Nanobody variants against antibiotic biosynthesis monooxygenase

A phenylalanine on a strand of antibiotic biosynthesis monooxygenase marks the site considered here, next to a helix that carries an arginine. The binder is a nanobody that reaches across both strand and helix. All structures and binding effects described here are computed, and none has been measured.

Target sequence: MIRRIWHGWTSPENADTYEALLKTEIFPAILAKRVRGFRRIELLRRPLGDEVEFVTIMWFDSIEAVKAFAGEDHETAYVPAKARAVLARFDVRSQHYELRETREGEDGEVGEDEETSGSSAGDAAPS

Starting nanobody: QVQLVESGGGLVQAGGSLRLSCAASGSIFPIIEMGWYRQAPGKQRELVAAITSRGGTNYGDFVKGRFTISRGNAKNTVYLQMNSLSVEDTAVYYCAANTAVRSGIAMVYWGQGTQVTVSS

The two are predicted to dock like this:
């Protein structure tokens, strides 16, 4: 399982325009390719004062799936011309990470299991 | 600091032609792409044409074969030949250049823009 990560930065005044471009045109176009082994794309955003940083995280089953999306020189970033019209700077190469481990967190809320487990004796109640 | 100087804009009748030029100077990093973008009043900036350092070209959908981007003999110079102009082509045309810095990040630079006005 591969994560393909890319960074782009806009001016604050271009940030909303760029986010809308991603959501309405770029991401739909990527999904429409129906690349085998492509699973998901996530968009992250944070302000940096005089810039706004965007991160895309793409989920692929393998490097072969990444190559099906990006070609044989798979680290080359996919940055369409409409995106380049609003970006101030961006990664020319995307970073690829192998997923090594996932762990699920629990929130701190009181679990419903305390009431549904009842007062059954012994260790028979599941956790 | 990269500086971009555009020229060749002006007033032209519909059906006419213009040739824009842009020269980039002051770049200490290789320019990997140069191009033209336009912005009409009340509209977002949009790609007209771009050309990579390897000669690959990309055109906005509205161009429909009417415009041609080319590289000049001088390094870091591009031309936009615009034919069959219509009123909808009226806009400010901006030259843009992307450089590849050593960190793997491209910086985008813009010219001041040149006005193209197409009269009917």
């Amino acid at each position: 399982m591969i994560r393909r990560i890319w960074h782009g930065w806009t001016s604050p005044e271009n940030a909303d325009t760029y986010e809308a471009l991603l959501k309405t045109e770029i991401f739909p176009a990527i999904l429409a390719k129906r690349v085998r082994g492509f699973r998901r794309i996530e968009l992250l955003r944070r302000p940096l004062g005089d810039e706004v940083e965007f991160v895309t995280i793409m989920w692929f089953d393998s490097i072969e799936a990444v190559k099906a999306f990006a070609g044989e020189d798979h680290e080359t970033a996919y940055v369409p011309a409409k995106a380049r019209a609003v970006l101030a700077r961006f990664d020319v190469r995307s970073q690829h990470y192998e997923l090594r481990e996932t762990r699920e967190g629990e929130d701190g809320e009181v679990g419903e299991d305390e009431e549904t487990s009842g007062s059954s004796a012994g260790d028979a109640a599941p956790s | 600091q990269v500086q971009l100087v555009e020229s060749g804009g002006g007033l032209v009748q519909a059906g006419g032609s213009l040739r824009l030029s842009c020269a980039a100077s002051g770049s200490i990093f290789p320019i990997i792409e140069m191009g033209w973008y336009r912005q009409a009043p009340g509209k977002q900036r949009e790609l007209v044409a771009a050309i990579t350092s390897r000669g690959g070209t990309n055109y906005g959908d509205f161009v429909k074969g009417r415009f041609t981007i080319s590289r000049g003999n001088a390094k870091n110079t591009v031309y936009l030949q615009m034919n069959s102009l219509s009123v909808e082509d009226t806009a400010v045309y901006y030259c843009a250049a992307n450089t590849a810095v050593r960190s793997g990040i491209a910086m985008v630079y813009w010219g001041q823009g040149t006005q193209v006005t197409v009269s009917s």

Numbering runs sequentially along each chain and follows no antibody scheme. At the start, the binder's CDR3 loop lies along the target strand, where its Gly104, Ala106 and Val108 form backbone hydrogen bonds with target Val92, Phe90 and Ala88, respectively. At the helix, binder Glu33 makes a salt bridge with target Arg84, while the framework meets target Ala81 and Ala85. Every substitution is in the binder, and each candidate is built from and compared with the current lead, the best design up to that point.

What happens when asparagine 98 to methionine is paired with glycine 104 to tyrosine? Both sit in CDR3, where Asn98 grazes target Arg84 and Phe90 and Gly104 bonds to the backbone of target Val92. Predicted binding is about the same, so the starting design remains the current lead. Met98 rests against Arg84 and Phe90, Tyr104 keeps the backbone bond, and binder Ile105 trades target Arg89 for Asp91. Added contact evidently need not bring a gain.

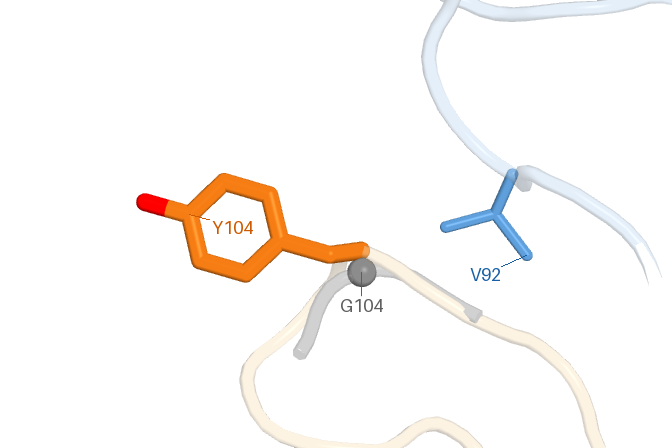
Glycine 104 to tyrosine is shown beside target Val92, with the old side chain gray, the new one orange and the target blue. In every panel, a dashed line is a polar contact in that particular model; only those that persist from model to model count as bonds in the text.

How does glycine 104 to leucine fare alone, at that same backbone link to target Val92? It leaves predicted binding essentially unchanged and is not kept. The hydrogen bond survives, and binder Ile105 again shifts from target Arg89 to Asp91. This position probably tolerates a side chain because its contact runs through the main chain.

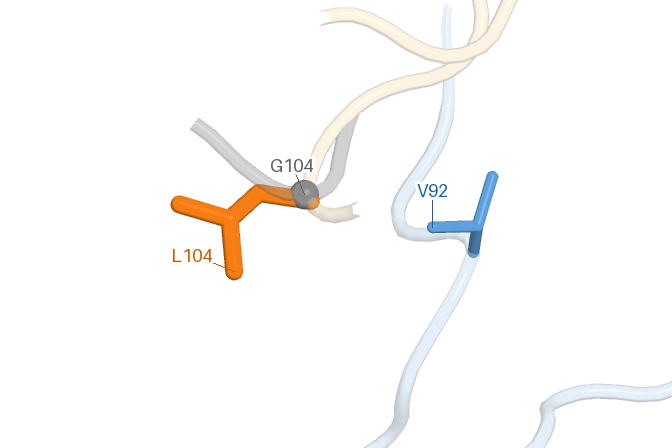
Glycine 104 to leucine is shown with target Val92.

What does asparagine 58 to glutamate do in CDR2, where the asparagine only brushes target Ala81 and Arg84? Predicted binding is far stronger, and this candidate becomes the current lead. Glu58 lies against Ala81 and hydrogen-bonds to its backbone. Target Lys82 also joins in, touching binder Leu47 and forming a salt bridge with binder Asp61. The longer, acidic side chain probably reaches the helix more easily and suits its positively charged surroundings.

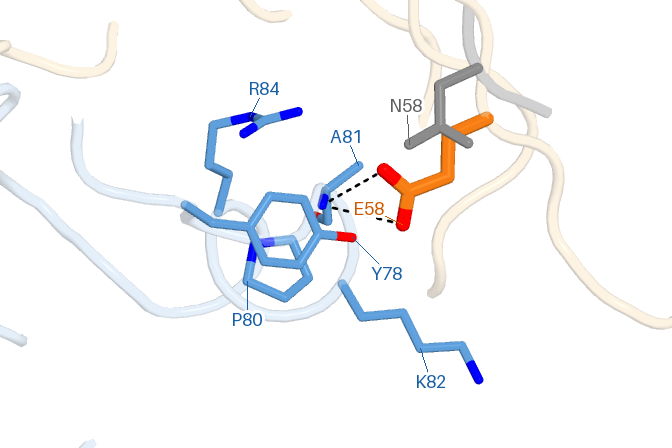
Asparagine 58 to glutamate appears among target Tyr78, Pro80, Ala81, Lys82 and Arg84.

What follows from alanine 50 to glutamate together with methionine 107 to aspartate? Ala50 in CDR2 scarcely reaches target Ala81, and Met107 in CDR3 leans on target Arg89. The pair gives weaker predicted binding and is dropped. Glu50 gains a salt bridge with target Arg84 and Asp107 still meets Arg89, but binder Glu58 loses its hold on Ala81, and binder Leu47 leaves target Lys82. A further acid near Glu58 may displace it, though the loss of methionine's nonpolar surface could also matter.

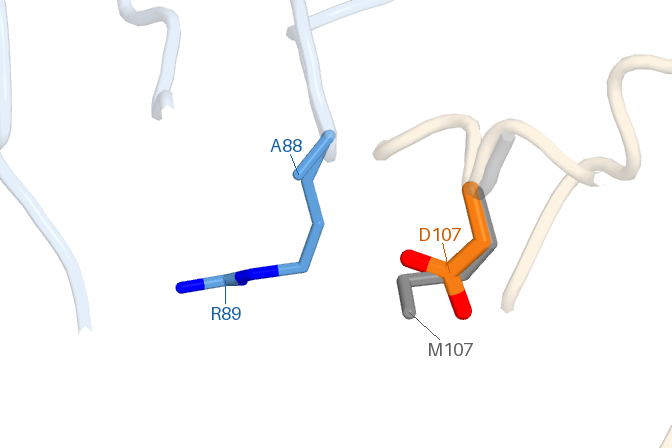
Methionine 107 to aspartate is shown near target Ala88 and Arg89.

And methionine 107 to tyrosine, changing only the side chain that lies against target Arg89? Predicted binding is stronger, so Tyr107 joins Glu58 in the current lead. The tyrosine keeps the Arg89 contact, while binder Asn98 eases away from target Phe90. An aromatic ring offers a flat face to arginine's charged group, which is a plausible reason, although the contacts alone do not explain the gain.

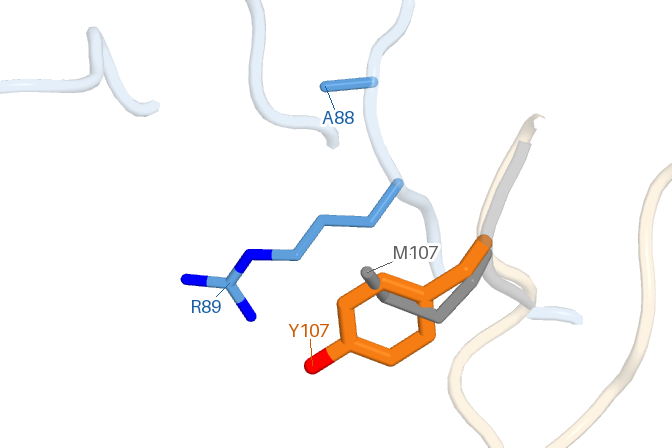
Methionine 107 to tyrosine is shown near target Ala88 and Arg89.

Does glycine 56 to threonine matter, at a CDR2 position with no lasting target contact? There is no appreciable change in predicted binding, and the current lead stands. Thr56 finds no steady partner on the target either, which probably explains the indifference.

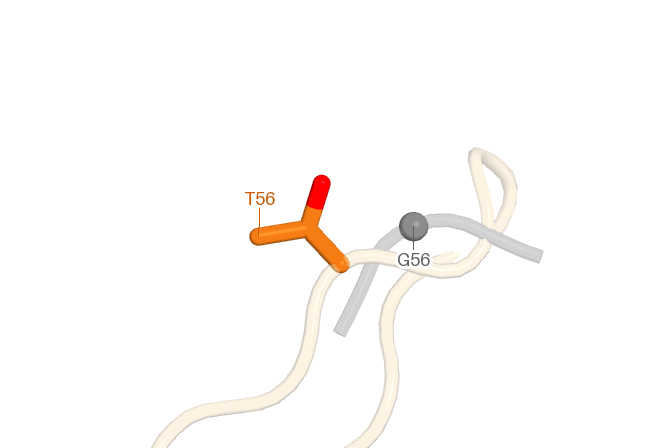
Glycine 56 to threonine is shown with no target residue close enough to draw.

What is the effect of valine 108 to leucine? This CDR3 valine sits against target Ala88 and Phe90 and bonds to the Ala88 backbone. Predicted binding becomes far weaker, and valine stays. Leu108 retains those contacts and also reaches target Arg84 and Leu87. The extra contact may reflect crowding where helix and strand meet, and leucine is also less inclined than valine to adopt a strand conformation.

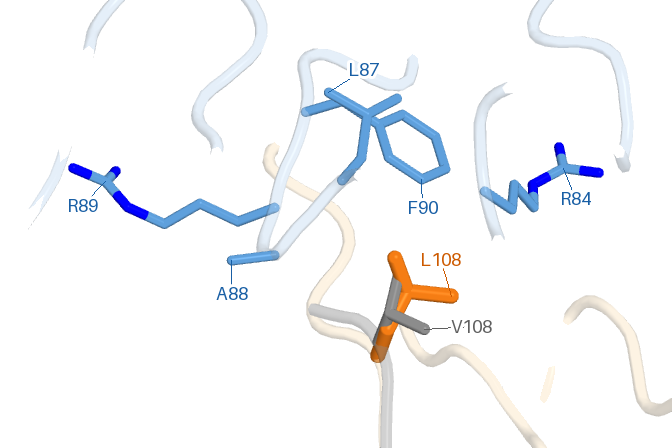
Valine 108 to leucine appears with target Arg84, Leu87, Ala88, Arg89 and Phe90.

How do alanine 106 to glycine and valine 108 to isoleucine behave together? Both original side chains touch target Phe90, and the valine also touches target Ala88. This candidate is set aside with far weaker predicted binding. The backbone bonds persist, but Gly106 has no methyl group to lay against Phe90, and Ile108 trades its packing with Ala88 for target Arg84 and Leu87. A gap at one position, crowding at the other, or both could be responsible.

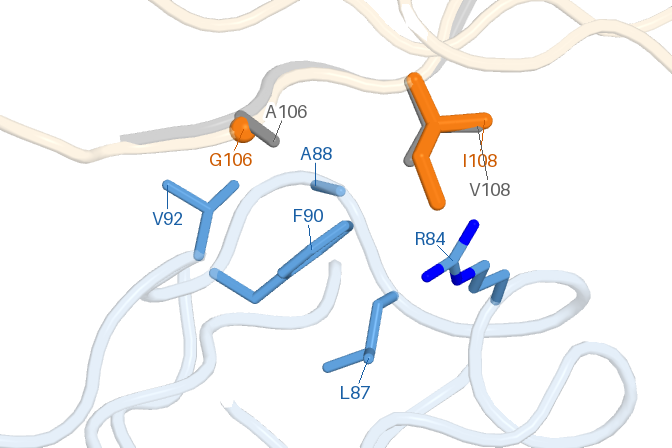
Valine 108 to isoleucine and alanine 106 to glycine appear with target Arg84, Leu87, Ala88, Phe90 and Val92.

What about valine 108 to tyrosine, in the spot beside target Ala88 and Phe90? Predicted binding is far weaker, and the substitution is discarded. No reliable bound arrangement emerges, so new contacts cannot be described. The ring may simply be too large for the space valine occupies.

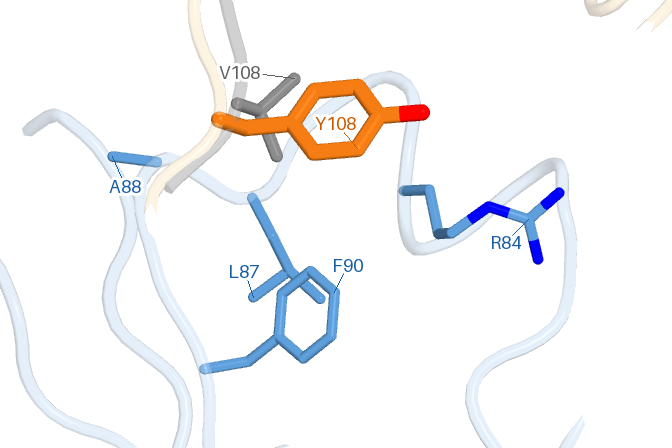
Valine 108 to tyrosine is shown with target Arg84, Leu87, Ala88 and Phe90.

How does the interface respond to alanine 106 to tryptophan, where the alanine both touches target Phe90 and bonds to its backbone? The result is far weaker predicted binding, and alanine is retained. Trp106 keeps those interactions and extends to target Val92, yet binder Glu58 and Leu47 lose their contacts with target Ala81 and Lys82, respectively. Bulk at the strand may shift the nanobody's seat on the helix.

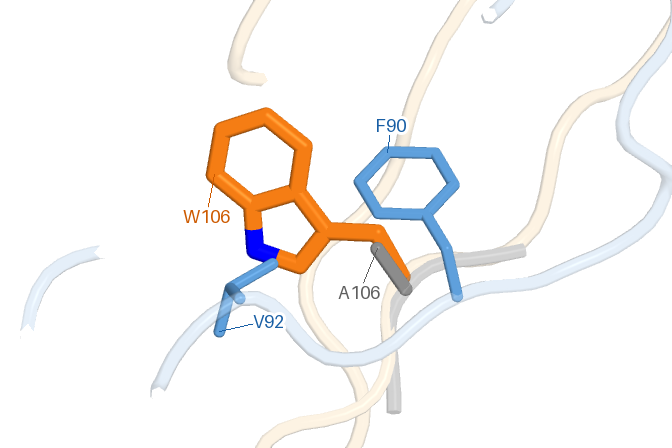
Alanine 106 to tryptophan is shown beside target Phe90 and Val92.

What comes of combining glycine 56 to threonine with asparagine 98 to isoleucine? Gly56 has no steady partner, and Asn98 only skims target Arg84 and Phe90. Predicted binding is stronger, and both substitutions enter the current lead. Ile98 settles against Arg84, which now also forms a salt bridge with binder Glu58, while binder Tyr37 and Leu47 release target Ala81 and Lys82, respectively. Thr56 still has no stable contact and made no difference alone, so the isoleucine is the likelier cause. It may help position the arginine in a way that depends on shape, since methionine here, in an earlier pairing, brought no gain.

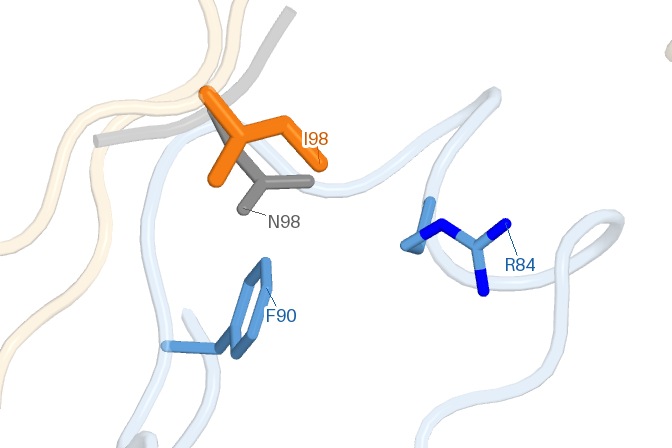
Asparagine 98 to isoleucine is shown with target Arg84 and Phe90.

Where does alanine 106 to threonine with valine 108 to alanine leave the design? The original residues flank target Phe90 and bond to the target backbone at Phe90 and Ala88. Predicted binding is far weaker, so neither substitution is kept. The modelled complex is too uncertain to assign contacts. Threonine might crowd its position and alanine might underfill the other, but their effects cannot be separated.

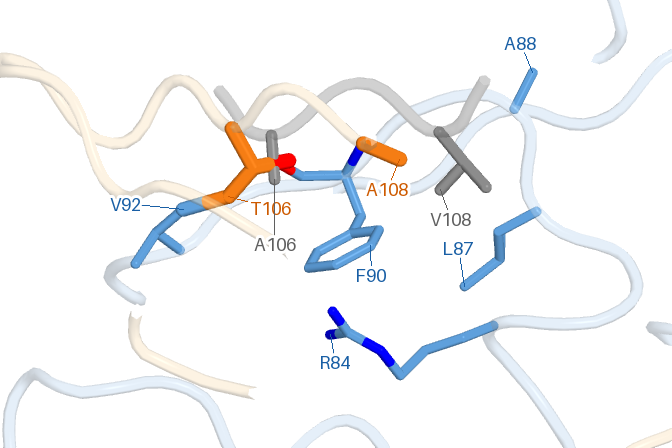
Alanine 106 to threonine and valine 108 to alanine appear with target Arg84, Leu87, Ala88, Phe90 and Val92.

What does glutamate 33 to aspartate do, shortening the CDR1 acid that pairs with target Arg84? Predicted binding holds roughly level, and the current lead keeps glutamate. Asp33 preserves the salt bridge and lies against the arginine. Binder Glu58 gives up its own bridge for contact with target Ala81, while binder Tyr37 and Leu47 regain target Ala81 and Lys82. These exchanges appear to balance, suggesting that either acid serves at position 33.

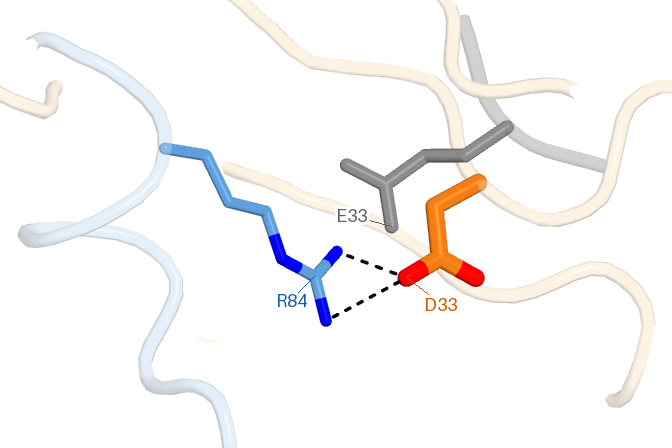
Glutamate 33 to aspartate is shown beside target Arg84.

How does glutamate 58 to aspartate fare alongside glycine 104 to aspartate? Glu58 bridges to target Arg84, and Gly104 bonds to the backbone of target Val92. Binding is predicted to be weaker, and the pair is left behind. Asp58 hardly reaches target Ala81 or Arg84, Asp104 keeps the backbone bond, and binder Ile105 loses target Arg89. The shorter acid's missing salt bridge is a likely cause, though a cost from Asp104 cannot be excluded.

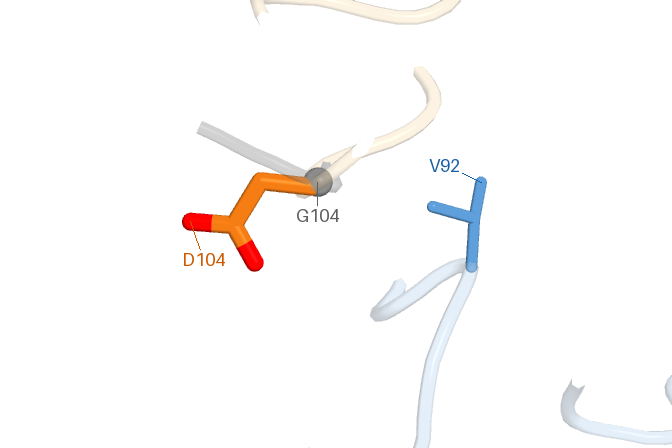
Glycine 104 to aspartate is shown with target Val92.

What happens with alanine 106 to isoleucine, which replaces the methyl group resting on target Phe90? Predicted binding is far weaker, leaving the current lead in place. The nanobody cannot be placed on the target with confidence. A branched side chain probably needs more room than the paired backbones allow.

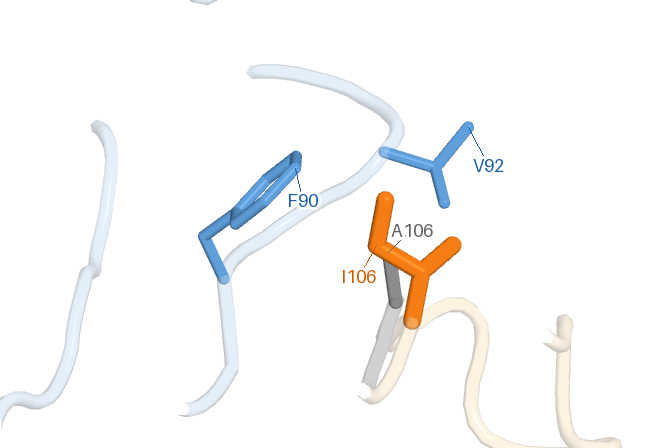
Alanine 106 to isoleucine appears beside target Phe90 and Val92.

And alanine 106 to phenylalanine, at the same contact with target Phe90? This candidate also has far weaker predicted binding and is dropped. Phe106 holds the backbone bond and touches target Phe90 and Val92, but binder Val108 loses contact with Phe90. As with tryptophan, the added bulk seems to disturb the fit elsewhere.

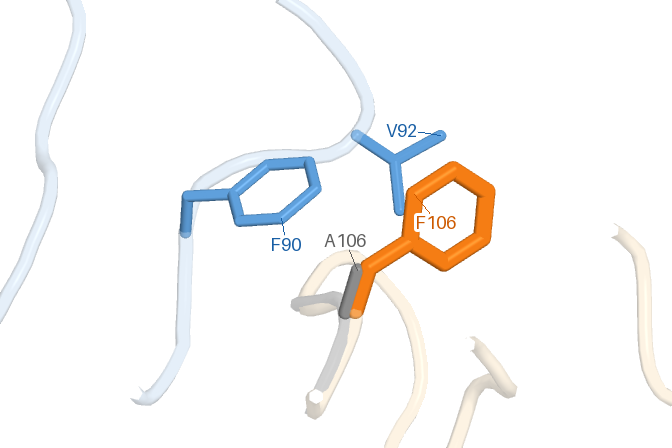
Alanine 106 to phenylalanine appears beside target Phe90 and Val92.

How does valine 108 to tyrosine behave now that Thr56 and Ile98 are present? The valine still nestles against target Ala88 and Phe90. Once more predicted binding is far weaker, and valine stays. There is again no trustworthy bound structure, which suggests that the intervening substitutions have made no room for the ring.

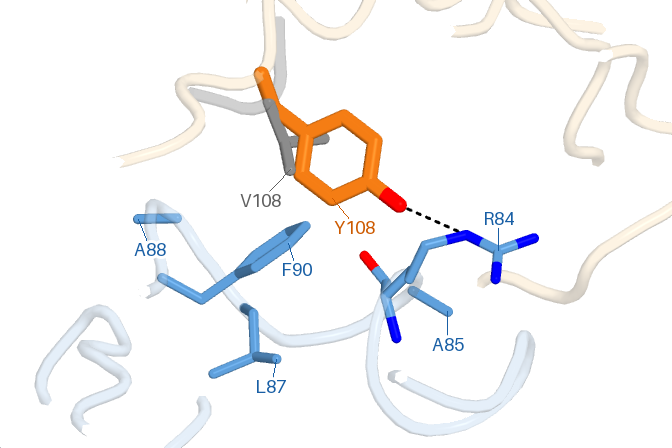
Valine 108 to tyrosine is shown among target Arg84, Ala85, Leu87, Ala88 and Phe90.

What results from glutamate 58 to valine with glycine 104 to arginine, at the salt bridge to target Arg84 and the backbone bond to target Val92? Predicted binding is far weaker, and the current lead is unchanged. Val58 has no steady target contact, while Arg104 maintains the backbone bond. Losing the acid is the more obvious explanation, but a positive charge near target Arg93 might contribute too.

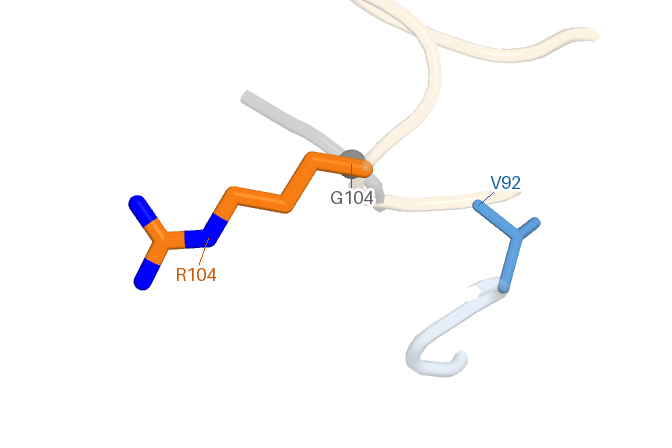
Glycine 104 to arginine is shown with target Val92.

The best design overall combines glycine 56 to threonine, asparagine 58 to glutamate, asparagine 98 to isoleucine and methionine 107 to tyrosine. Its predicted binding is far stronger than that of the start, and its interface is modelled with confidence.

Final nanobody: QVQLVESGGGLVQAGGSLRLSCAASGSIFPIIEMGWYRQAPGKQRELVAAITSRGTTEYGDFVKGRFTISRGNAKNTVYLQMNSLSVEDTAVYYCAAITAVRSGIAYVYWGQGTQVTVSS

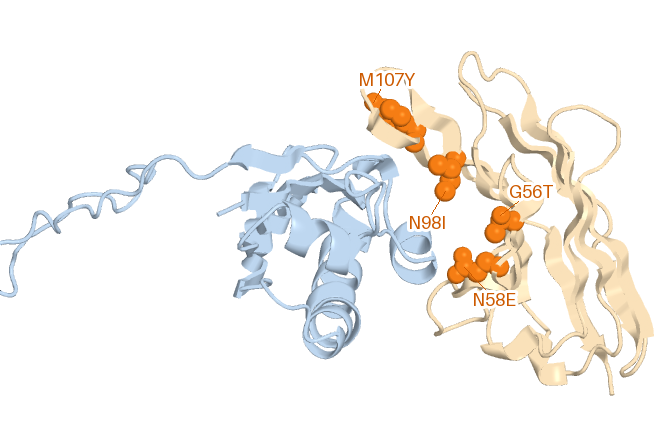
The whole final complex is shown with the target pale blue, the binder pale orange and the side chains that differ from the start as orange spheres.

Along the target strand, the predictions favor a CDR3 that pairs its backbone with Ala88, Phe90 and Val92 and presents compact side chains to Phe90: alanine at binder position 106 and valine at 108. Tyrosine is preferred at 107, against target Arg89, while position 104 accepts leucine without benefit. Binder Ile105 covers target Trp9 and the neighbouring strand, and framework Tyr37, Leu47 and Trp110 cover the helix alanines, although these positions are not varied here.

Around target Arg84, the predictions favor either acid at binder position 33, the full reach of glutamate at 58 and, probably, isoleucine at 98. They argue against enlarging positions 106 or 108, even when that adds contacts. Less firmly, because the evidence comes from paired substitutions, they also discourage shrinking those residues, shortening or removing the acid at 58, and adding acids at 50 and 107.